# Minibinder substitutions against a Desulfobacterales thioesterase

The target is a thioesterase from Desulfobacterales.

Target sequence, possibly one domain of the protein: MNSGKIFSTNIQVRFRDFDALGHVNNSVFFTYFEEGRKKFSQKYFKVSDPSDFRFIMAHIRCDYIEPVMFVDKVTLQMWVKDIGTKSFAFEYKLVHQSDESIVYATGESVQVCYDYKKNQSIVVSDEIKAKLTAYLKQ

Starting binder: MRAEMRVRGINIIFNVDPNDKRDLSAKEVRARVDKAFREAEESGEDSVTVPMSERDFKKFKSVRR

Predicted structure:
């Protein structure tokens, strides 16, 4: 059971996301996870300039479970798996908007805090850590 | 960067190399991934590794034809 907060956002599934079988292409789930990360960052990390986007992706994983159909409305749920010294991990769950028991995909990503001016990884700041901790999985 | 996608029991591992300069069409990228997946499926393999440039992986994620 996750006792921390869950960040939820509705995902706009586009017509172009569907394959010839009427299912959302599996590859596009990475993009849905990315949309969630961008919204989370915009809300909590005060990203007002592309140069302020201070994370690089080290790893991302998606586990496909069920197809998303054209008529489906989809919610992305995400939370923090853990917080390391220079990195932190999100976990993801893509669910039906009206019925969270219908799970389309799950996933995980690892982000490394990075200073592009110094071209090096940096420690997770206390400000970032405080925001992430509110969503930390227990 | 490493990305993984698991579909029907097969783990597709994308080794995304920033030094890889390939810039394939979206169609070619999709075809390469689909071919690797089909071959793993037919062979009964649990995983398959697909080397990728950053540009090609971005195209893979965007679902272009």
């Amino acid at each position: 059971m996750n006792s921390g907060k869950i960040f939820s956002t509705n995902i706009q599934v586009r017509f172009r996301d569907f394959d010839a079988l009427g299912h959302v292409n599996n590859s596009v789930f990475f993009t849905y996870f990315e949309e969630g990360r961008k919204k989370f960052s915009q809300k909590y990390f005060k990203v007002s300039d592309p140069s302020d986007f201070r994370f690089i992706m080290a790893h991302i994983r998606c586990d496909y479970i069920e197809p998303v159909m054209f008529v489906d409305k989809v919610t992305l749920q995400m939370w923090v798996k853990d917080i390391g010294t220079k990195s932190f991990a999100f976990e993801y769950k893509l669910v039906h908007q009206s019925d969270e028991s219908i799970v389309y995909a799950t996933g995980e990503s690892v982000q490394v805090c990075y200073d592009y001016k110094k071209n090096q990884s940096i420690v997770v700041s206390d400000e970032i850590k405080a925001k992430l901790t509110a969503y930390l999985k227990q | 960067m490493r990305a993984e996608m698991r579909v029907r029991g097969i783990n597709i591992i994308f080794n995304v190399d920033p030094n890889d300069k390939r810039d394939l069409s979206a169609k070619e990228v999709r075809a390469r991934v689909d071919k690797a997946f089909r071959e793993a499926e037919e062979s009964g393999e649990d995983s398959v590794t697909v080397p990728m440039s950053e540009r090609d992986f971005k195209k893979f994620k965007s679902v272009r034809r």

All structures and binding outcomes here are computer predictions, not measurements.

## Step 1: R2Q/F14A

R2Q/F14A is expected to reduce affinity relative to the starting design, which is the initial template. Binder Arg2, on the first strand, pairs its backbone with target Ala58 and Ile60 and rests against His59. Binder Phe14, on the second strand, only grazes target Phe30. The variant cannot be placed reliably on the target. Glutamine may support the strand pairing less well, or losing an aromatic ring may loosen the binder's fold, but the effects cannot be separated.

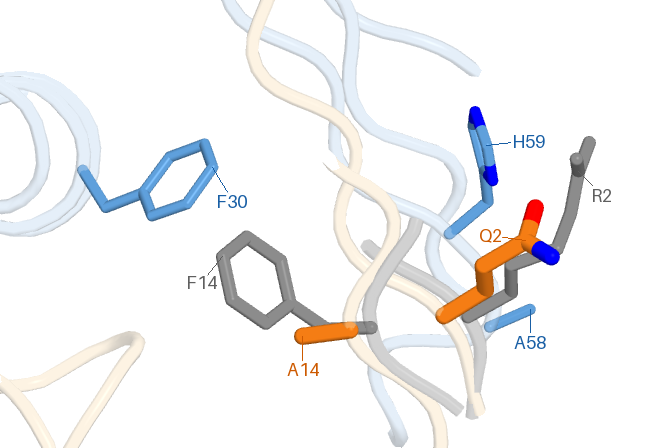
R2Q/F14A, with old side chains in gray, new ones in orange, and target Phe30, Ala58 and His59 in blue. These views use one predicted model apiece and draw its polar contacts as dashes; only those that persist from model to model count as bonds in the text.

## Step 2: F14L/F57E

With F14L/F57E the modelled interface deteriorates, and the template stays. Binder Phe57, on the second helix, lies against target Phe30, the ring that binder Phe14 brushes. The variant has no dependable binding mode. A carboxylate is a poor partner for an aromatic face and is costly to remove from water, so F57E is a plausible cause, although the substitution at position 14 may contribute.

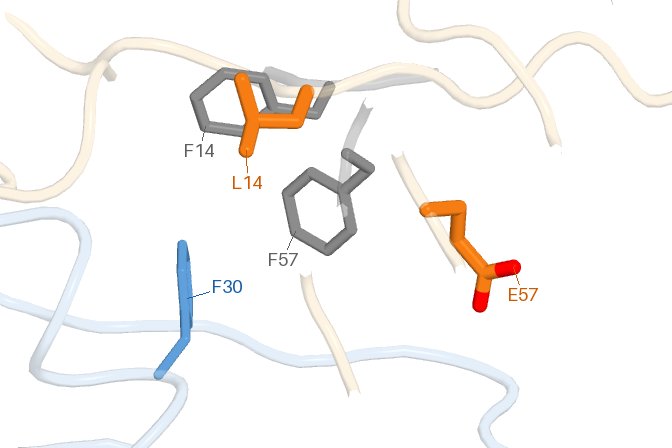
F14L/F57E beside target Phe30, with the variant overlaid on the template's pose.

## Step 3: F60G/R65E

The F60G/R65E variant comes out behind in the prediction. Binder Phe60, on the second helix, sits against target Ser27 and makes a backbone hydrogen bond to it, while the binder's terminal Arg65 has no lasting partner. The variant's placement is too uncertain to show new contacts. Glycine removes the ring and tends to destabilize helices, either of which could explain the loss.

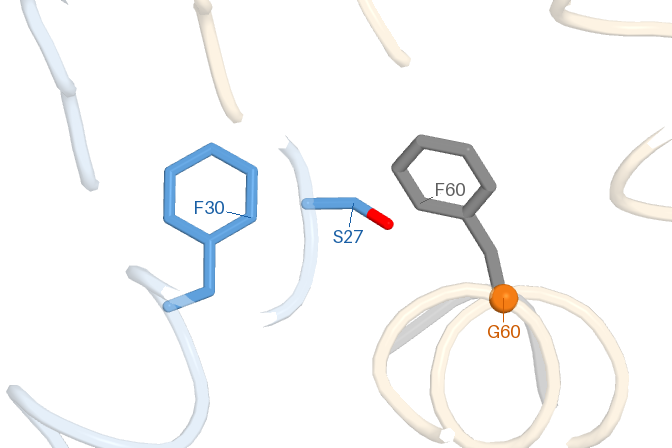
F60G with target Ser27 and Phe30.

## Step 4: K61S

Predicted binding is essentially unchanged by K61S, and the template keeps its lysine. On the binder's second helix, Ser61 preserves the packing against target Phe30 and the backbone hydrogen bond to Thr31, and adds a bond between its main chain and that of Thr31. Elsewhere the binder gains packing on target Cys62 and Phe30, but loses hydrogen bonds to His59 and Ser27 and a contact with Asn25. These shifts may roughly cancel.

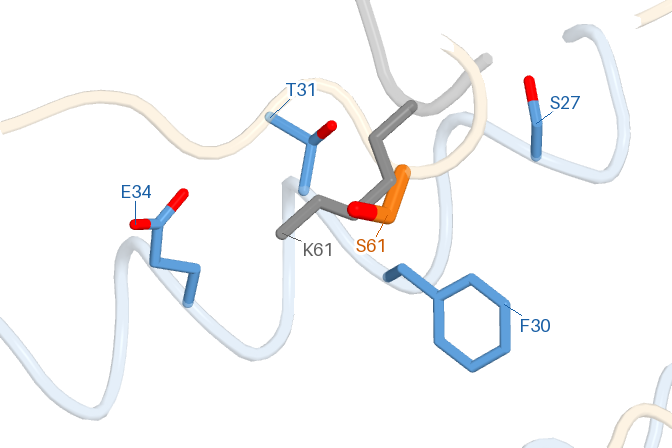
K61S among target Ser27, Phe30, Thr31 and Glu34.

## Step 5: E42A

E42A comes out about level in the prediction and is not carried forward. Position 42 is on the binder's first helix, where neither glutamate nor alanine holds a contact with the target. Binder Val63 loses its packing against target Val28, apparently at little cost.

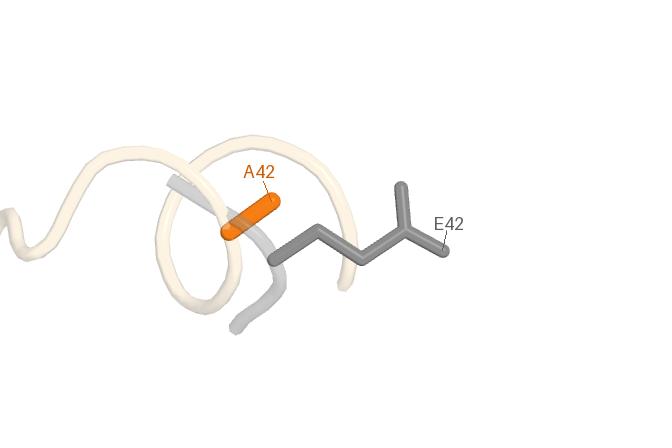
E42A, with no target residue near enough to draw.

## Step 6: R65E

R65E alone has no clear effect on predicted affinity, so the template stays. Where the binder's Arg65 has no regular partner, Glu65 just reaches target Arg16, probably too lightly for the opposite charges to help. Because this substitution is neutral in the same template, the loss in step 3 most likely comes from F60G.

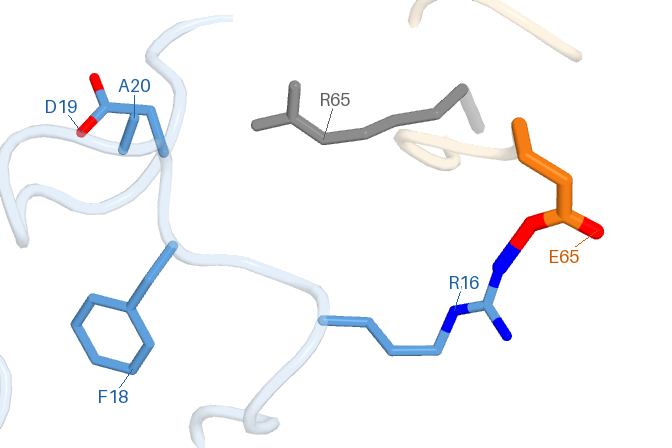
R65E near target Arg16, Phe18, Asp19 and Ala20.

## Step 7: R55K

The modelled interface neither improves nor deteriorates appreciably with R55K, which is set aside. Position 55 is on the binder's second helix, but neither side chain engages the target, and the positive charge is conserved. The backbone hydrogen bond from binder Arg2 to target Ala58 drops out, a change the local contacts do not explain.

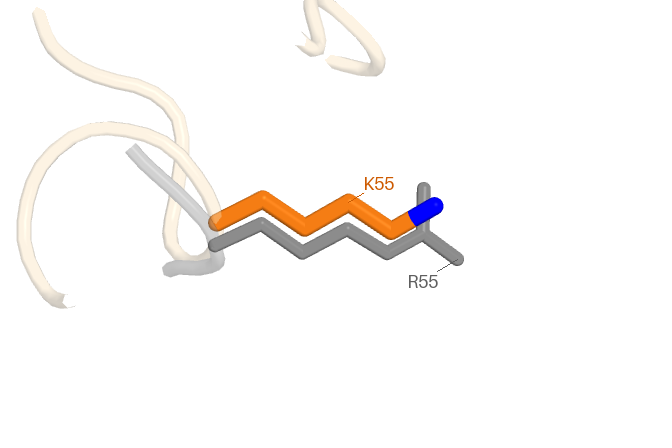
R55K, with no target residue within drawing range.

## Step 8: E4G/F60V

Predicted binding is reduced by E4G/F60V. In the template, binder Glu4 lies midway along the first strand, pairing its backbone with target Ile60 and Cys62, hydrogen bonding to His59 and leaning on Arg61. No trustworthy bound arrangement emerges for the variant. Glycine may make the strand too flexible, while the short, branched Val60 may suit the helix poorly and cover target Ser27 less well than a ring. Either could be responsible.

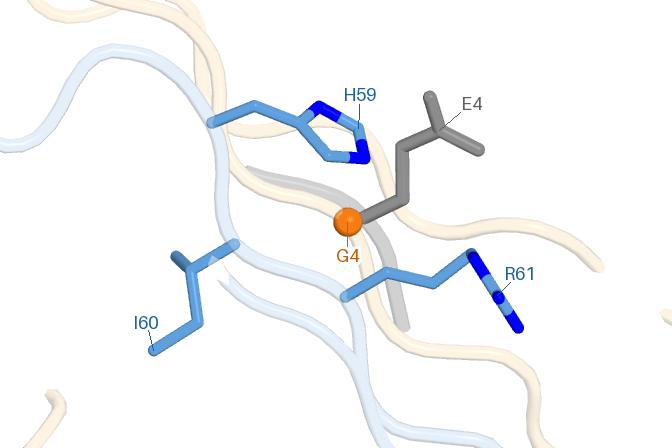
E4G opposite target His59, Ile60 and Arg61.

## Step 9: E4L/R6N

E4L/R6N falls behind the template in the prediction. Binder Arg6 continues the strand pairing with target Cys62 and Tyr64, and both packs against Asp63 and forms a salt bridge with it. Asparagine lacks that charge and is a weak strand former, and a leucine side chain at binder position 4 cannot hydrogen bond to target His59. These remain possible reasons only, since the variant does not settle convincingly on the target.

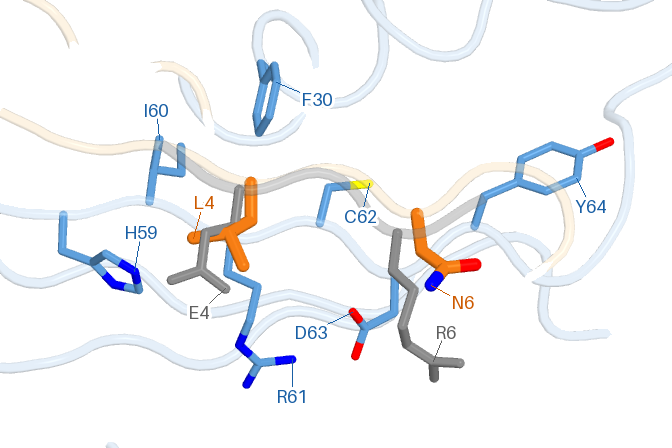
E4L/R6N overlaid on the template's pose, with target Phe30 and His59 through Tyr64.

## Step 10: M1E

The single substitution M1E is expected to reduce affinity. Binder Met1 begins the first strand and lies against target Met57 and Ala58, both nonpolar. With glutamate there, the binder's position on the target becomes uncertain. The likely reason is that this patch suits a flexible hydrophobic side chain and offers little to compensate a charge. The starting design remains the template.

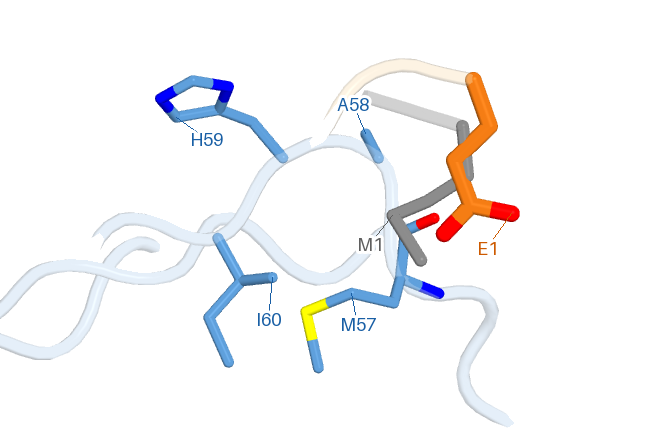
M1E next to target Met57, Ala58, His59 and Ile60.

## Step 11: F57W/R64G

With F57W/R64G the modelled interface improves, and this variant becomes the template. Binder Trp57 rests on target Phe30 as phenylalanine does. In the binder's tail, Gly64 lightly touches target Arg16, whereas Arg64 has no persistent contact. The larger indole may cover Phe30 more fully, and removing a positive charge near Arg16 may ease repulsion. Neither substitution is tested alone, so the gain belongs to the pair.

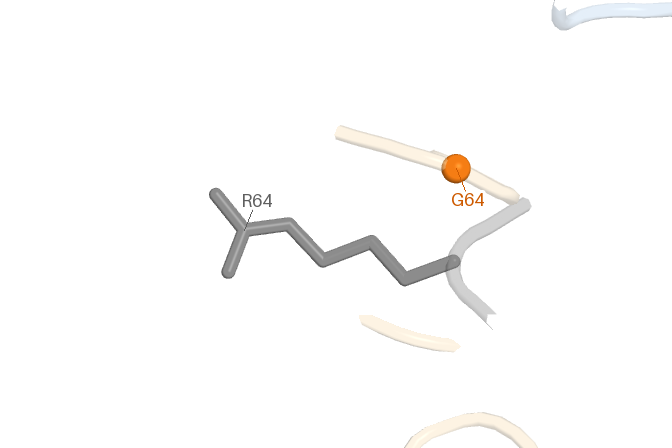
R64G, with no target residue close enough to be shown.

## Step 12: E4D/V7G

E4D/V7G leaves predicted binding about the same and is not adopted. Binder Asp4 reproduces the contacts of glutamate with target His59, Ile60, Arg61 and Cys62, suggesting that a shorter acid is enough. Binder Val7 packs against target Tyr64, which Gly7 hardly reaches, while binder Arg6 picks up packing on target Arg61. That new contact may offset the weakened one at the end of the strand.

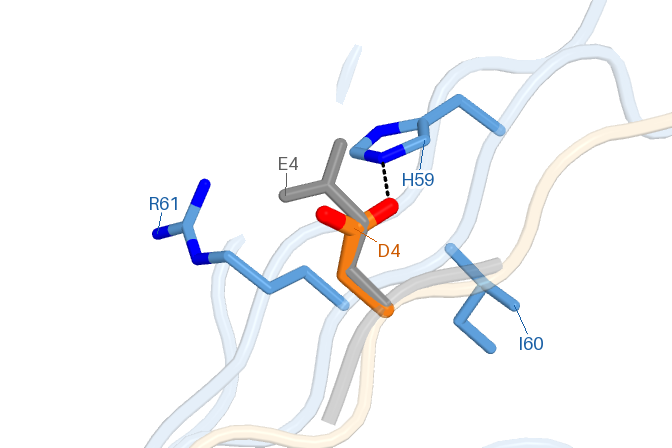
E4D facing target His59, Ile60 and Arg61.

## Step 13: F60Y

F60Y is expected to enhance affinity and joins the template. Binder Tyr60 keeps the packing and backbone hydrogen bond with target Ser27, and binder Met5 now also contacts target Cys62. The added hydroxyl shows no hydrogen bond of its own, so the contacts explain the gain only in part. Tyrosine may suit the polar surroundings of target Asn26 and Ser27 while preserving the ring that glycine and valine lack.

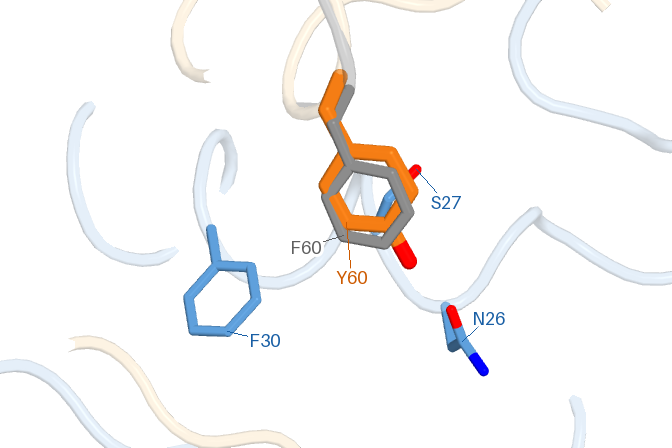
F60Y beside target Asn26, Ser27 and Phe30.

## Step 14: V7L/D46K

The V7L/D46K variant comes out ahead in the prediction, and both substitutions are carried forward. Binder Leu7 packs against target Tyr64 as valine does, and its longer side chain may fit the ring better, though step 12 suggests this contact is not essential. Binder position 46 is in a loop and has no stable target contact with either charge. Its reversal could still act through the fold or the overall charge, so leucine cannot take sole credit.

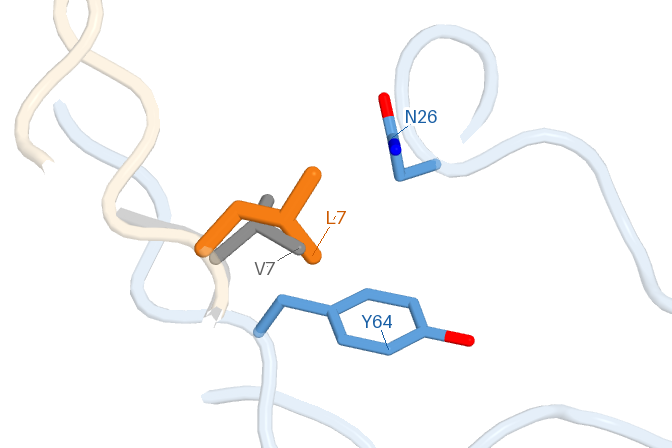
V7L with target Asn26 and Tyr64.

## Step 15: R2E/R30L

R2E/R30L reduces predicted binding, and the template keeps both arginines. Binder Glu2 retains the backbone pairing with target Ala58 and Ile60 and the packing on His59. On the binder's first helix, Leu30 loses the hydrogen bond that Arg30 makes to target Ser27, and binder Val63 comes away from target Asn25 and Val28. This points toward R30L, but the same hydrogen bond disappears without a net penalty in step 4, so the tail contacts or the charge reversal at position 2 may also matter.

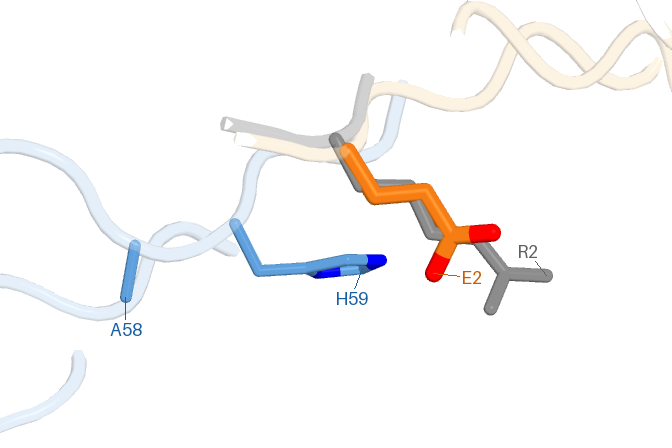
R2E alongside target Ala58 and His59.

## Step 16: R6L/K61R

R6L/K61R is roughly even with the template in the prediction and is not kept. Binder Leu6 maintains the backbone pairing with target Cys62 and Tyr64 and the packing on Asp63. In this template Arg6 already lacks its salt bridge, which may be why its charge is dispensable. Binder Arg61 matches Lys61 in contacting target Phe30 and Thr31 and forming a salt bridge with Glu34.

The target's own Arg61 gains a salt bridge from binder Glu4 and a hydrogen bond from binder Asn11. However, binder Arg65 moves close to target Arg14, and repulsion there may cancel the benefit.

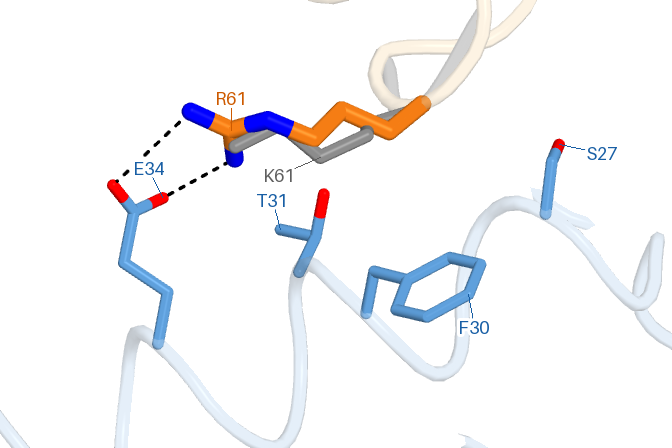
K61R with target Ser27, Phe30, Thr31 and Glu34.

## The resulting design

The best design overall is the template from step 14, carrying V7L/D46K/F57W/F60Y/R64G. It comes out far ahead of the starting design in the prediction, and its interface is modelled with confidence.

Final binder: MRAEMRLRGINIIFNVDPNDKRDLSAKEVRARVDKAFREAEESGEKSVTVPMSERDWKKYKSVGR

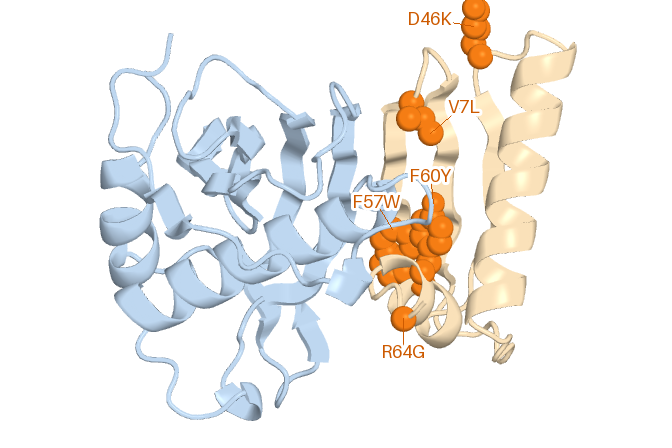
The whole final complex, with the target in pale blue, the binder in pale orange and the side chains that differ from the start as orange spheres.

## What this target wants from a binder

The predictions favor a binder strand that pairs its backbone with the target strand from Ala58 to Tyr64. Along it they favor nonpolar side chains: Met1 against target Met57 and Ala58, and possibly Leu7 against target Tyr64. Binder Met5 contacts target Asn26, Phe30 and Cys62 but is never varied. Either acid appears to serve at position 4, near target His59, and position 6 can keep its pairing with arginine or leucine.

On the binder's second helix, the predictions favor large aromatic residues, with Trp57 on target Phe30 and Tyr60 on target Ser27. Only the tyrosine's benefit is shown in isolation. Binder position 61 is more permissive, accepting lysine, serine or arginine with the backbone hydrogen bond to target Thr31 intact. Binder Arg30 and Val63 complete the interface at target Ser27, Asn25 and Val28.

The predictions argue most directly against glutamate at binder position 1 and glycine at position 60. On the weaker evidence of paired substitutions, they also discourage an acid at 57, valine at 60, glycine or leucine at 4, asparagine at 6, a smaller residue in place of Phe14, and replacing Arg2 or Arg30.